Fitting a small helical binder to a mobile element protein

A surface that mixes greasy side chains with exposed backbone and charged groups poses a chemical problem. Covering its nonpolar parts is favorable, but any polar group buried along the way gives up its water and needs a new partner. This site, on a mobile element protein from Caballeronia sordidicola, offered just such a mixture to a 63-residue minibinder.

Target sequence, possibly a single domain of the protein: MSGTHITDRQVHLYMTKRKDHTQEVAAAKAGMSVRTARRVPGLNRAAIHDLATGRFIDEKVAVLIAGPCGTGKSHLAHALGHAAARQGHDVLFSTQSHLLASLRSAAAVGTYDRRFQYLAKLPLLIIDDFGLKPLRSPDDEDFHDLIAERYERAATILTSNLLRGAPRNRFNAGYIFMRGPFRRGPPVLQV

Starting binder: MDEIEKIVKKVIKKFEKDKKVKISNLSSEGRQEAFVKLLQYLIKKGYDPKKTFLGLLRIFQKL

Folding the sequences together gives this model.
Amino acid sequence: MSGTHITDRQVHLYMTKRKDHTQEVAAAKAGMSVRTARRVPGLNRAAIHDLATGRFIDEKVAVLIAGPCGTGKSHLAHALGHAAARQGHDVLFSTQSHLLASLRSAAAVGTYDRRFQYLAKLPLLIIDDFGLKPLRSPDDEDFHDLIAERYERAATILTSNLLRGAPRNRFNAGYIFMRGPFRRGPPVLQV
Amino acid sequence: MDEIEKIVKKVIKKFEKDKKVKISNLSSEGRQEAFVKLLQYLIKKGYDPKKTFLGLLRIFQKL
């Protein structure tokens, strides 16, 4: 099995190097291709461990956690938020609907700019149940502008529910590192 | 940004034709799944993750 055959030692080395290196560099140091590294079964555990360090907050990374209901996405997002708070970061946990409602309320009393800047500058904003239903103006622009302002300037976690697959379906929970400095993001996390 | 939105619109139309669906008619979970699949597809083809995410978001919010 050329290109897919890797040893336990190669997997361990890859996961160790991934703590301090890009996927491409870590794969090279472990003697595997990037394509092979994406297939390592333990990438989800290594990625979860890396997130738990809080390094993604310092690096201003946007993370999308996606998977079927019941796969622990909200629990993981809450655990990451608590870990960030223990590290001294200001964290807000909210739904997309509640976030947009708070901006609408601020606009009604003339404090929109202050509320927007607060949300834009939080070291970590966690948006649970990220919905993709159509939004009416101005909600569509407000949400887009908030995410765009935060991108590469503050860390964001989004959780998203995927359709539940058949038992033999390979669709699993996952996440995407949406890192501005990287030329490519990691694959969706499979839990 | 304008170029990525054109690409995203084209890929969305192809996705809808191939899957025989309209994304606007999908459930919340169905729309989220389509978003993630399209995002992964475009990133895998080498498009910038930031521009791709924001482009998809803008278009999905108007569907």
């Amino acid at each position: 099995m050329s290109g897919t055959h890797i040893t336990d030692r190669q997997v361990h080395l890859y996961m160790t190097k991934r703590k301090d290196h890009t996927q491409e560099v870590a794969a090279a140091k472990a003697g595997m291709s990037v394509r092979t590294a994406r297939r390592v079964p333990g990438l989800n555990r290594a990625a979860i461990h890396d997130l738990a360090t809080g390094r993604f907050i310092d690096e201003k990374v946007a993370v999308l956690i996606a998977g079927p209901c019941g796969t622990g996405k909200s629990h993981l997002a809450h655990a990451l938020g608590h870990a960030a708070a223990r590290q001294g970061h200001d964290v807000l946990f909210s739904t997309q609907s509640h976030l947009l409602a708070s901006l609408r309320s601020a606009a009604a009393v003339g404090t929109y700019d202050r509320r927007f800047q607060y949300l834009a500058k939080l070291p970590l904003l966690i948006i649970d149940d990220f919905g993709l239903k159509p939004l009416r103006s101005p909600d569509d622009e407000d949400f887009h502008d908030l995410i765009a302002e935060r991108y590469e300037r503050a860390a964001t976690i989004l959780t998203s529910n995927l359709l539940r697959g058949a038992p033999r379906n390979r669709f699993n929970a996952g996440y995407i590192f949406m890192r501005g400095p990287f030329r490519r993001g990691p694959p969706v996390l499979q839990v | 940004m304008d170029e990525i939105e054109k690409i995203v619109k084209k890929v969305i139309k192809k996705f809808e034709k191939d899957k025989k669906v309209k994304i606007s008619n999908l459930s919340s979970e169905g729309r989220q799944e389509a978003f993630v699949k399209l995002l992964q597809y475009l990133i895998k083809k080498g498009y910038d993750p930031k521009k791709t995410f924001l482009g998809l978001l803008r278009i999905f919010q108007k569907l």

All structures here were predicted, and every verdict on binding was computed from them rather than measured.

In the starting model, the binder's second helix lay against target Leu132 and the stretch from Ser160 to Leu163. Its third helix met the target helix bearing Phe143, His144 and Ile147. Each candidate was made from the best design so far and compared with it, and all substitutions were in the binder.

1. F53H/L54F ranked far lower than the starting design and was dropped. Binder Phe53 had rested against target Ile147, Leu158 and Met178, with Leu54 beside it on Ile147 and Ala148. The variant could not be placed reliably, so its contacts were unknown. A more polar ring at 53 or extra bulk at 54 may have disturbed this nonpolar patch.

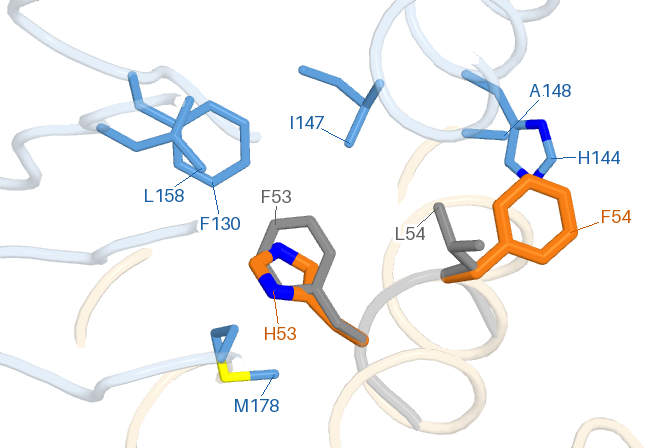
F53H/L54F laid onto the earlier design's pose near target Ile147, Ala148, Leu158 and Met178, with old side chains gray, new ones orange and target residues blue. The close-ups each come from a single predicted structure, whose polar contacts are dashed; the text goes by what most predictions agree on, which may be fewer bonds.

2. K19N left the ranking about where it was and was not kept. Neither lysine nor asparagine at this position in the binder's first helix made lasting contact with the target, which probably explains the indifference.

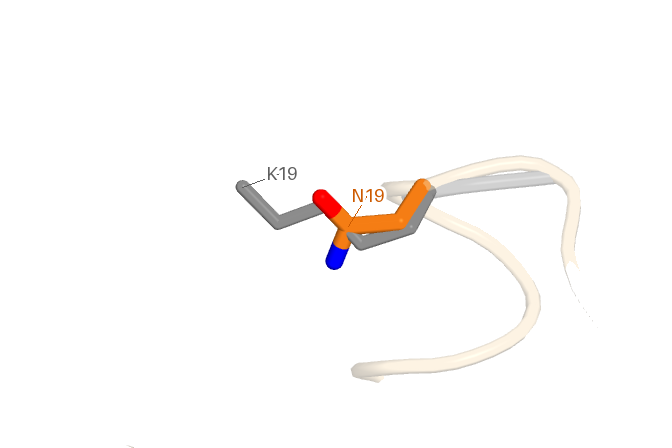
K19N, with no target residue close enough to be drawn.

3. F35Y/L54V brought a predicted loss and was set aside. Binder Phe35 had touched target Leu132, and Leu54 had covered Ile147 and Ala148. The new binding arrangement was uncertain. Tyrosine adds a hydroxyl that is costly to bury, while valine has less reach than leucine and suits helices less well, so either could have been responsible.

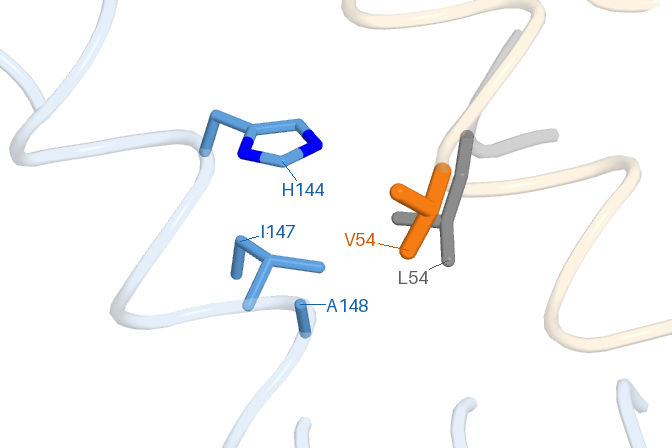
L54V beside target His144, Ile147 and Ala148.

4. With E29K/F53W, predicted binding was weaker, and the starting design stayed. Binder Glu29 had leaned on target Leu163, and Phe53 on the patch around Ile147. No trustworthy model of the new complex emerged. Tryptophan may have been too large there, although the charge reversal at 29 could equally have mattered.

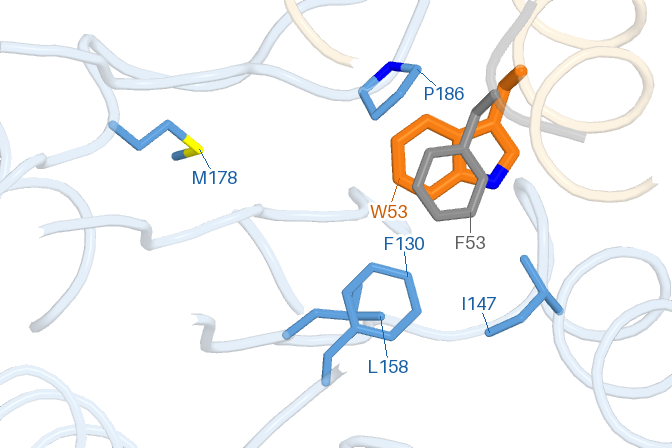
F53W near target Phe130, Ile147, Leu158 and Met178.

5. S28Y produced no appreciable change in rank and was not adopted. Binder Ser28 had only grazed target Lys133, whereas the tyrosine ring lay against it. Nearby, binder Glu29 gained contact with Asn161 and Leu162, Arg31 lost Pro134, and Gln32 traded a hydrogen bond to the Asn161 backbone for one to that of Phe130. Gains and losses may have canceled.

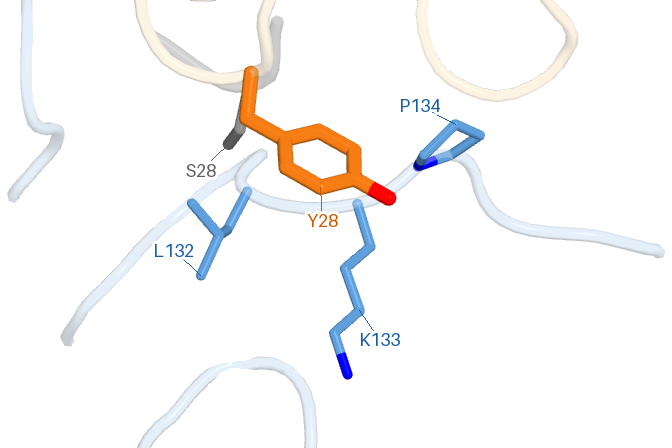
S28Y next to target Leu132, Lys133 and Pro134.

6. Q40H/K50M ranked about level, so the starting design remained. Binder His40 lost the contacts that glutamine had made with target Ile176 and Val188, while Ile43 picked up Pro187. Met50 still lay against target Tyr151, though without the earlier backbone hydrogen bond. This suggested that neither that bond nor the lysine's charge was essential.

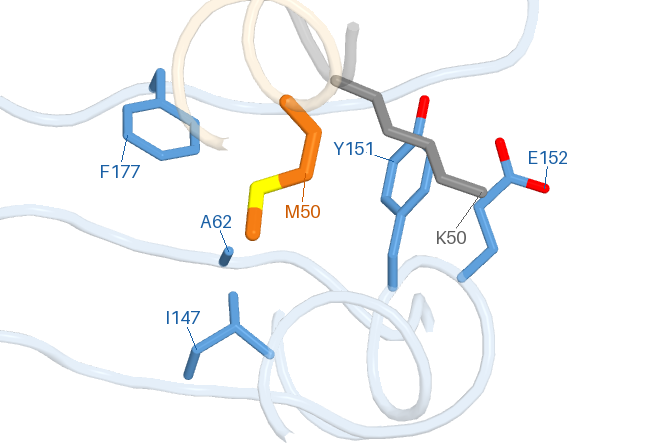
K50M near target Ile147, Tyr151 and Glu152.

7. Q61L gave a predicted gain and became the best design so far. Like glutamine, binder Leu61 touched target Leu135 and kept a backbone-to-backbone hydrogen bond with it, but its side chain met Phe143 in place of Asp140. Binder Leu57 also gained His144 and Ile147, while Pro49 lost Met178. A nonpolar side chain plausibly suited the space beside Leu135 better than an amide did.

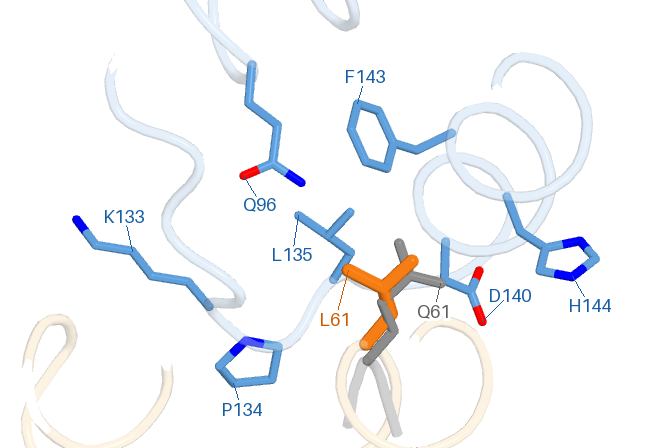
Q61L among target Leu135, Asp140, Phe143 and His144.

8. Predicted binding was far weaker for V36A/L54F, which was discarded. In the Leu61 design, binder Val36 had touched target Phe171, and Leu54 had remained on Ile147 and Ala148. The variant had no dependable placement. Both candidates containing Phe54 had fallen steeply, hinting at crowding against the target helix, but it was never tested alone, and alanine also removed nonpolar surface at 36.

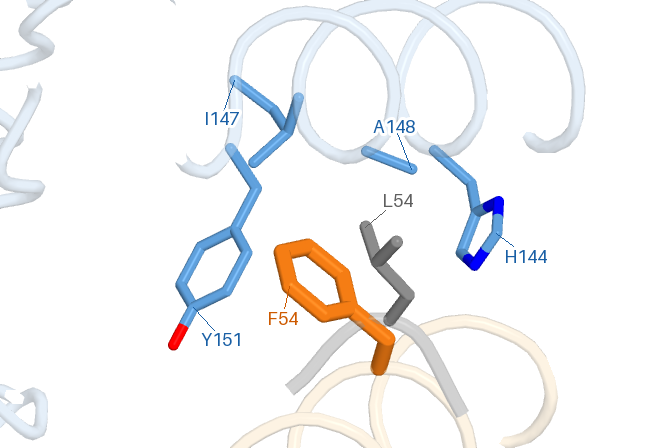
L54F beside target His144, Ile147, Ala148 and Tyr151.

9. E33V/L39M ranked lower and was not carried forward. Binder Glu33 had lain against target Leu162 and Leu163, and valine met Phe171 instead. Met39 reached target Met178, where leucine had no consistent partner in this design, but binder Leu61 lost Phe143. The new nonpolar contacts apparently did not make up for what was given away.

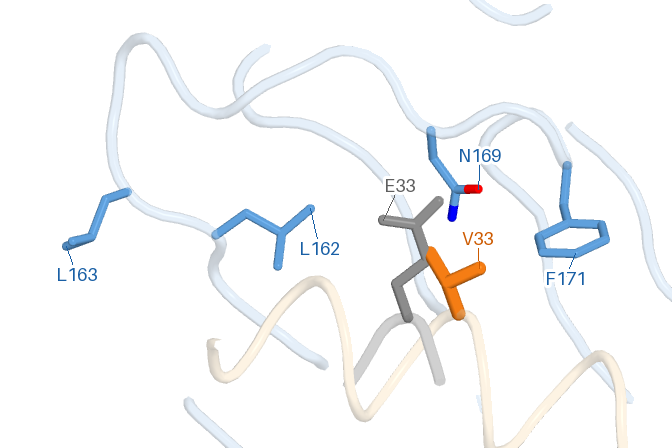
E33V near target Leu162, Leu163 and Phe171.

10. K50N led to a predicted loss, leaving the Leu61 design in place. Binder Lys50 had rested on target Tyr151, and the asparagine variant could not be positioned with confidence. Since methionine had been tolerated earlier, this position probably needed a long side chain to lay along the ring. Asparagine is short, polar and also less favorable in a helix.

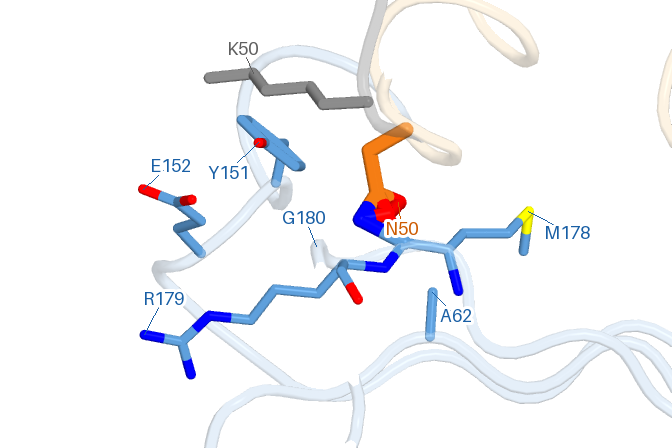
K50N near target Tyr151, Glu152 and Met178.

11. Q32V strengthened predicted binding and was carried forward. Binder Gln32 had hydrogen-bonded to target Ser160 and to the backbones of Phe130 and Asn161. Valine gave up those bonds, kept contact with Leu132 and Ser160, and met Leu162 in place of Asn161. Binder Ser28 and Arg31 gained Lys133, although Leu61 lost Phe143. The amide's bonds may not have repaid the cost of burying it between leucines.

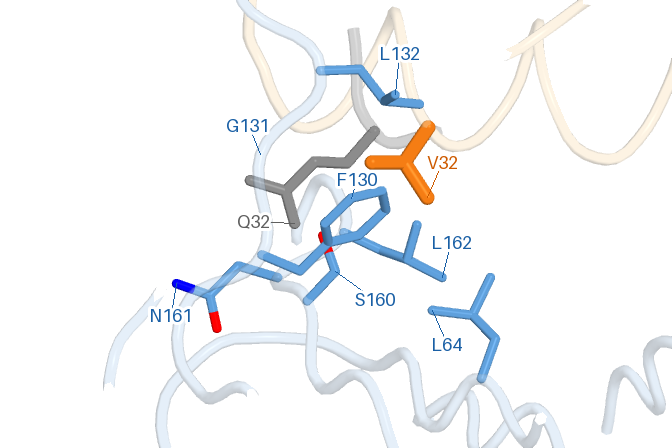
Q32V among target Leu132, Ser160, Asn161 and Leu162.

12. S28P/L61W fell far below the best design so far and was dropped. Binder Pro28 still touched target Lys133. Trp61 spread beyond Leu135 and Asp140 onto Leu132, Phe143 and His144, but the backbone hydrogen bond to Leu135 vanished, as did one from binder Leu54 to His144. The large ring may have displaced the third helix, or proline may have strained the second.

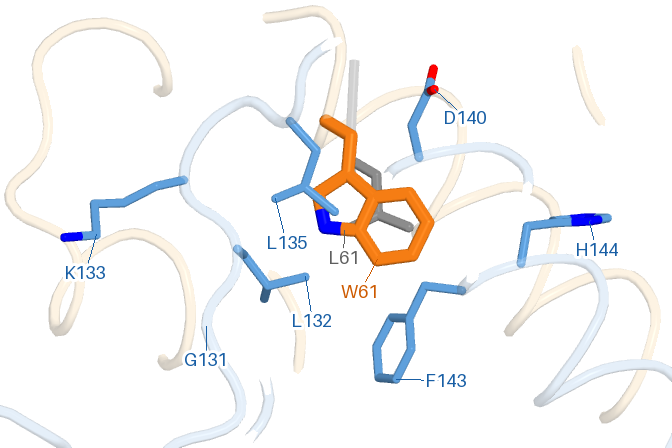
L61W near target Leu132, Leu135, Asp140, Phe143 and His144.

13. For E29Y/V36F the result was a predicted loss, and neither substitution was kept. Binder Tyr29 retained target Leu162 and Leu163 but lost the contact that glutamate had with Asn161. Phe36 met target Leu64 and Ile176, whereas valine in the current design had touched Val188. These contacts did not clearly explain the decline.

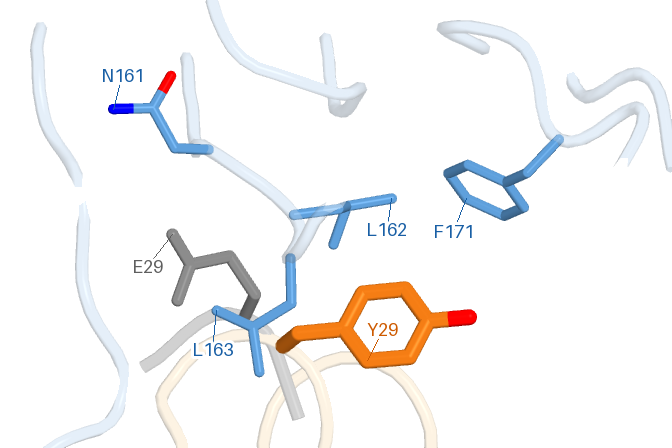
E29Y beside target Asn161, Leu162, Leu163 and Phe171.

14. F35P/L63V ranked far lower and was rejected. Binder Pro35 lost the contact that phenylalanine had with target Leu132, while position 63 only brushed Pro134 before and after. The binder shifted, and Arg31 lost its hydrogen bond to the Leu132 backbone. Proline was the likelier cause, since it removed the ring and cannot donate the backbone hydrogen bond a helix needs.

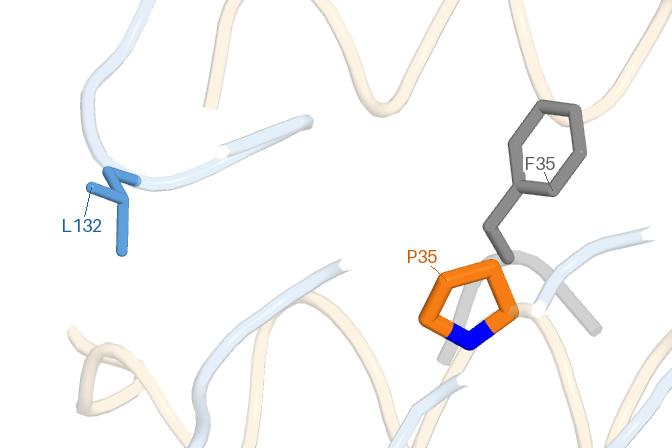
F35P next to target Leu132.

15. S28N/V36I ranked higher and became the best design so far. Binder Asn28 kept target Lys133, added Gly131 and hydrogen-bonded to the Leu132 backbone. Ile36 left Val188 for target Leu64, Phe171 and Ile176, and Leu61 gained Leu132. An amide beside exposed loop backbone and a slightly larger aliphatic group on a greasy patch both made chemical sense, but their contributions could not be separated.

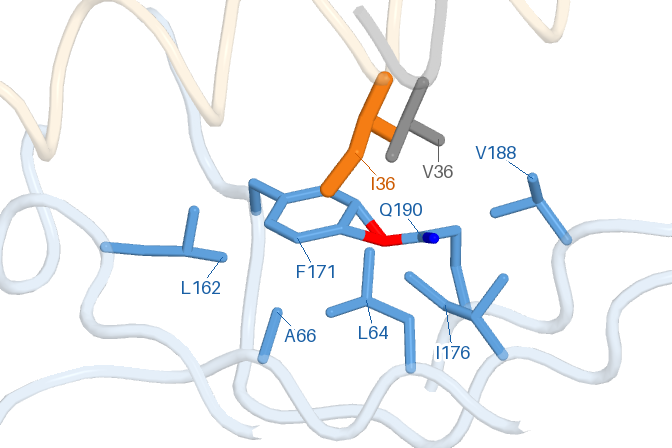
V36I among target Leu64, Phe171, Ile176 and Val188.

16. D2T/L63M delivered a predicted gain and was kept. Binder position 2 had no regular target partner with either side chain, and Met63 skimmed target Pro134 just as leucine had. Ile36 even lost Ile176, so the contacts did not account for the improvement.

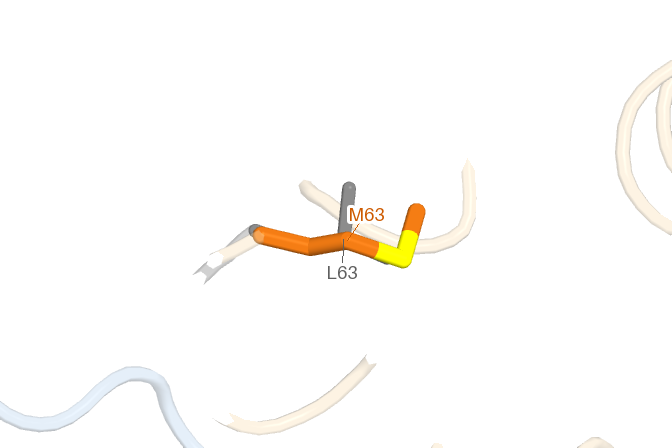
L63M, with no target residue near enough to be drawn.

The best design overall carried D2T/S28N/Q32V/V36I/Q61L/L63M. It ranked far higher than the start, and its interface was predicted with confidence.

Final binder: MTEIEKIVKKVIKKFEKDKKVKISNLSNEGRVEAFIKLLQYLIKKGYDPKKTFLGLLRIFLKM

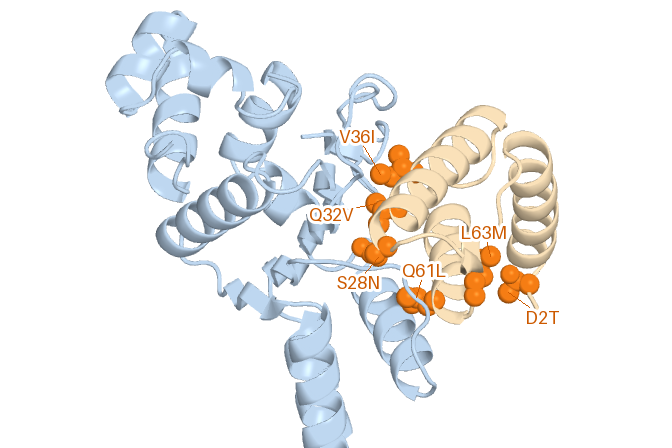
The whole final complex, with the target pale blue, the binder pale orange and the side chains that differ from the start as orange spheres.

For this target, the predictions favored a nonpolar center built from the binder's second and third helices. Binder Val32, Phe35, Phe60 and Leu61 gathered around target Leu132, with Leu61 also reaching Leu135 and Phe143. The clearest evidence was for modest aliphatic side chains at 32 and 61, where each single replacement of glutamine gave a predicted gain. Binder Leu54 and Leu57 covered the target helix around Ile147, Phe53 ended up against Tyr151 and Ile176, and Ile36 met Leu64. Position 50 appeared to need a long side chain beside Tyr151.

Polar groups completed the modelled interface. Binder Asn28 and Arg31 hydrogen-bonded to the target's Leu132 backbone, and the backbone of Leu61 paired with that of Leu135. Binder Arg58 formed a salt bridge with target Glu141, and Lys62 with Asp140 and Glu141, though neither position was varied.

The predictions disfavored asparagine at 50. They also went against proline in the second helix, larger rings at 29, 36, 53, 54 or 61, and smaller side chains at 36, 53 or 54, although all of that evidence came from paired substitutions. They favored side chains sized to the nonpolar patches, with the hydrogen bonds to the target's loop backbone at Leu132 and Leu135 left intact.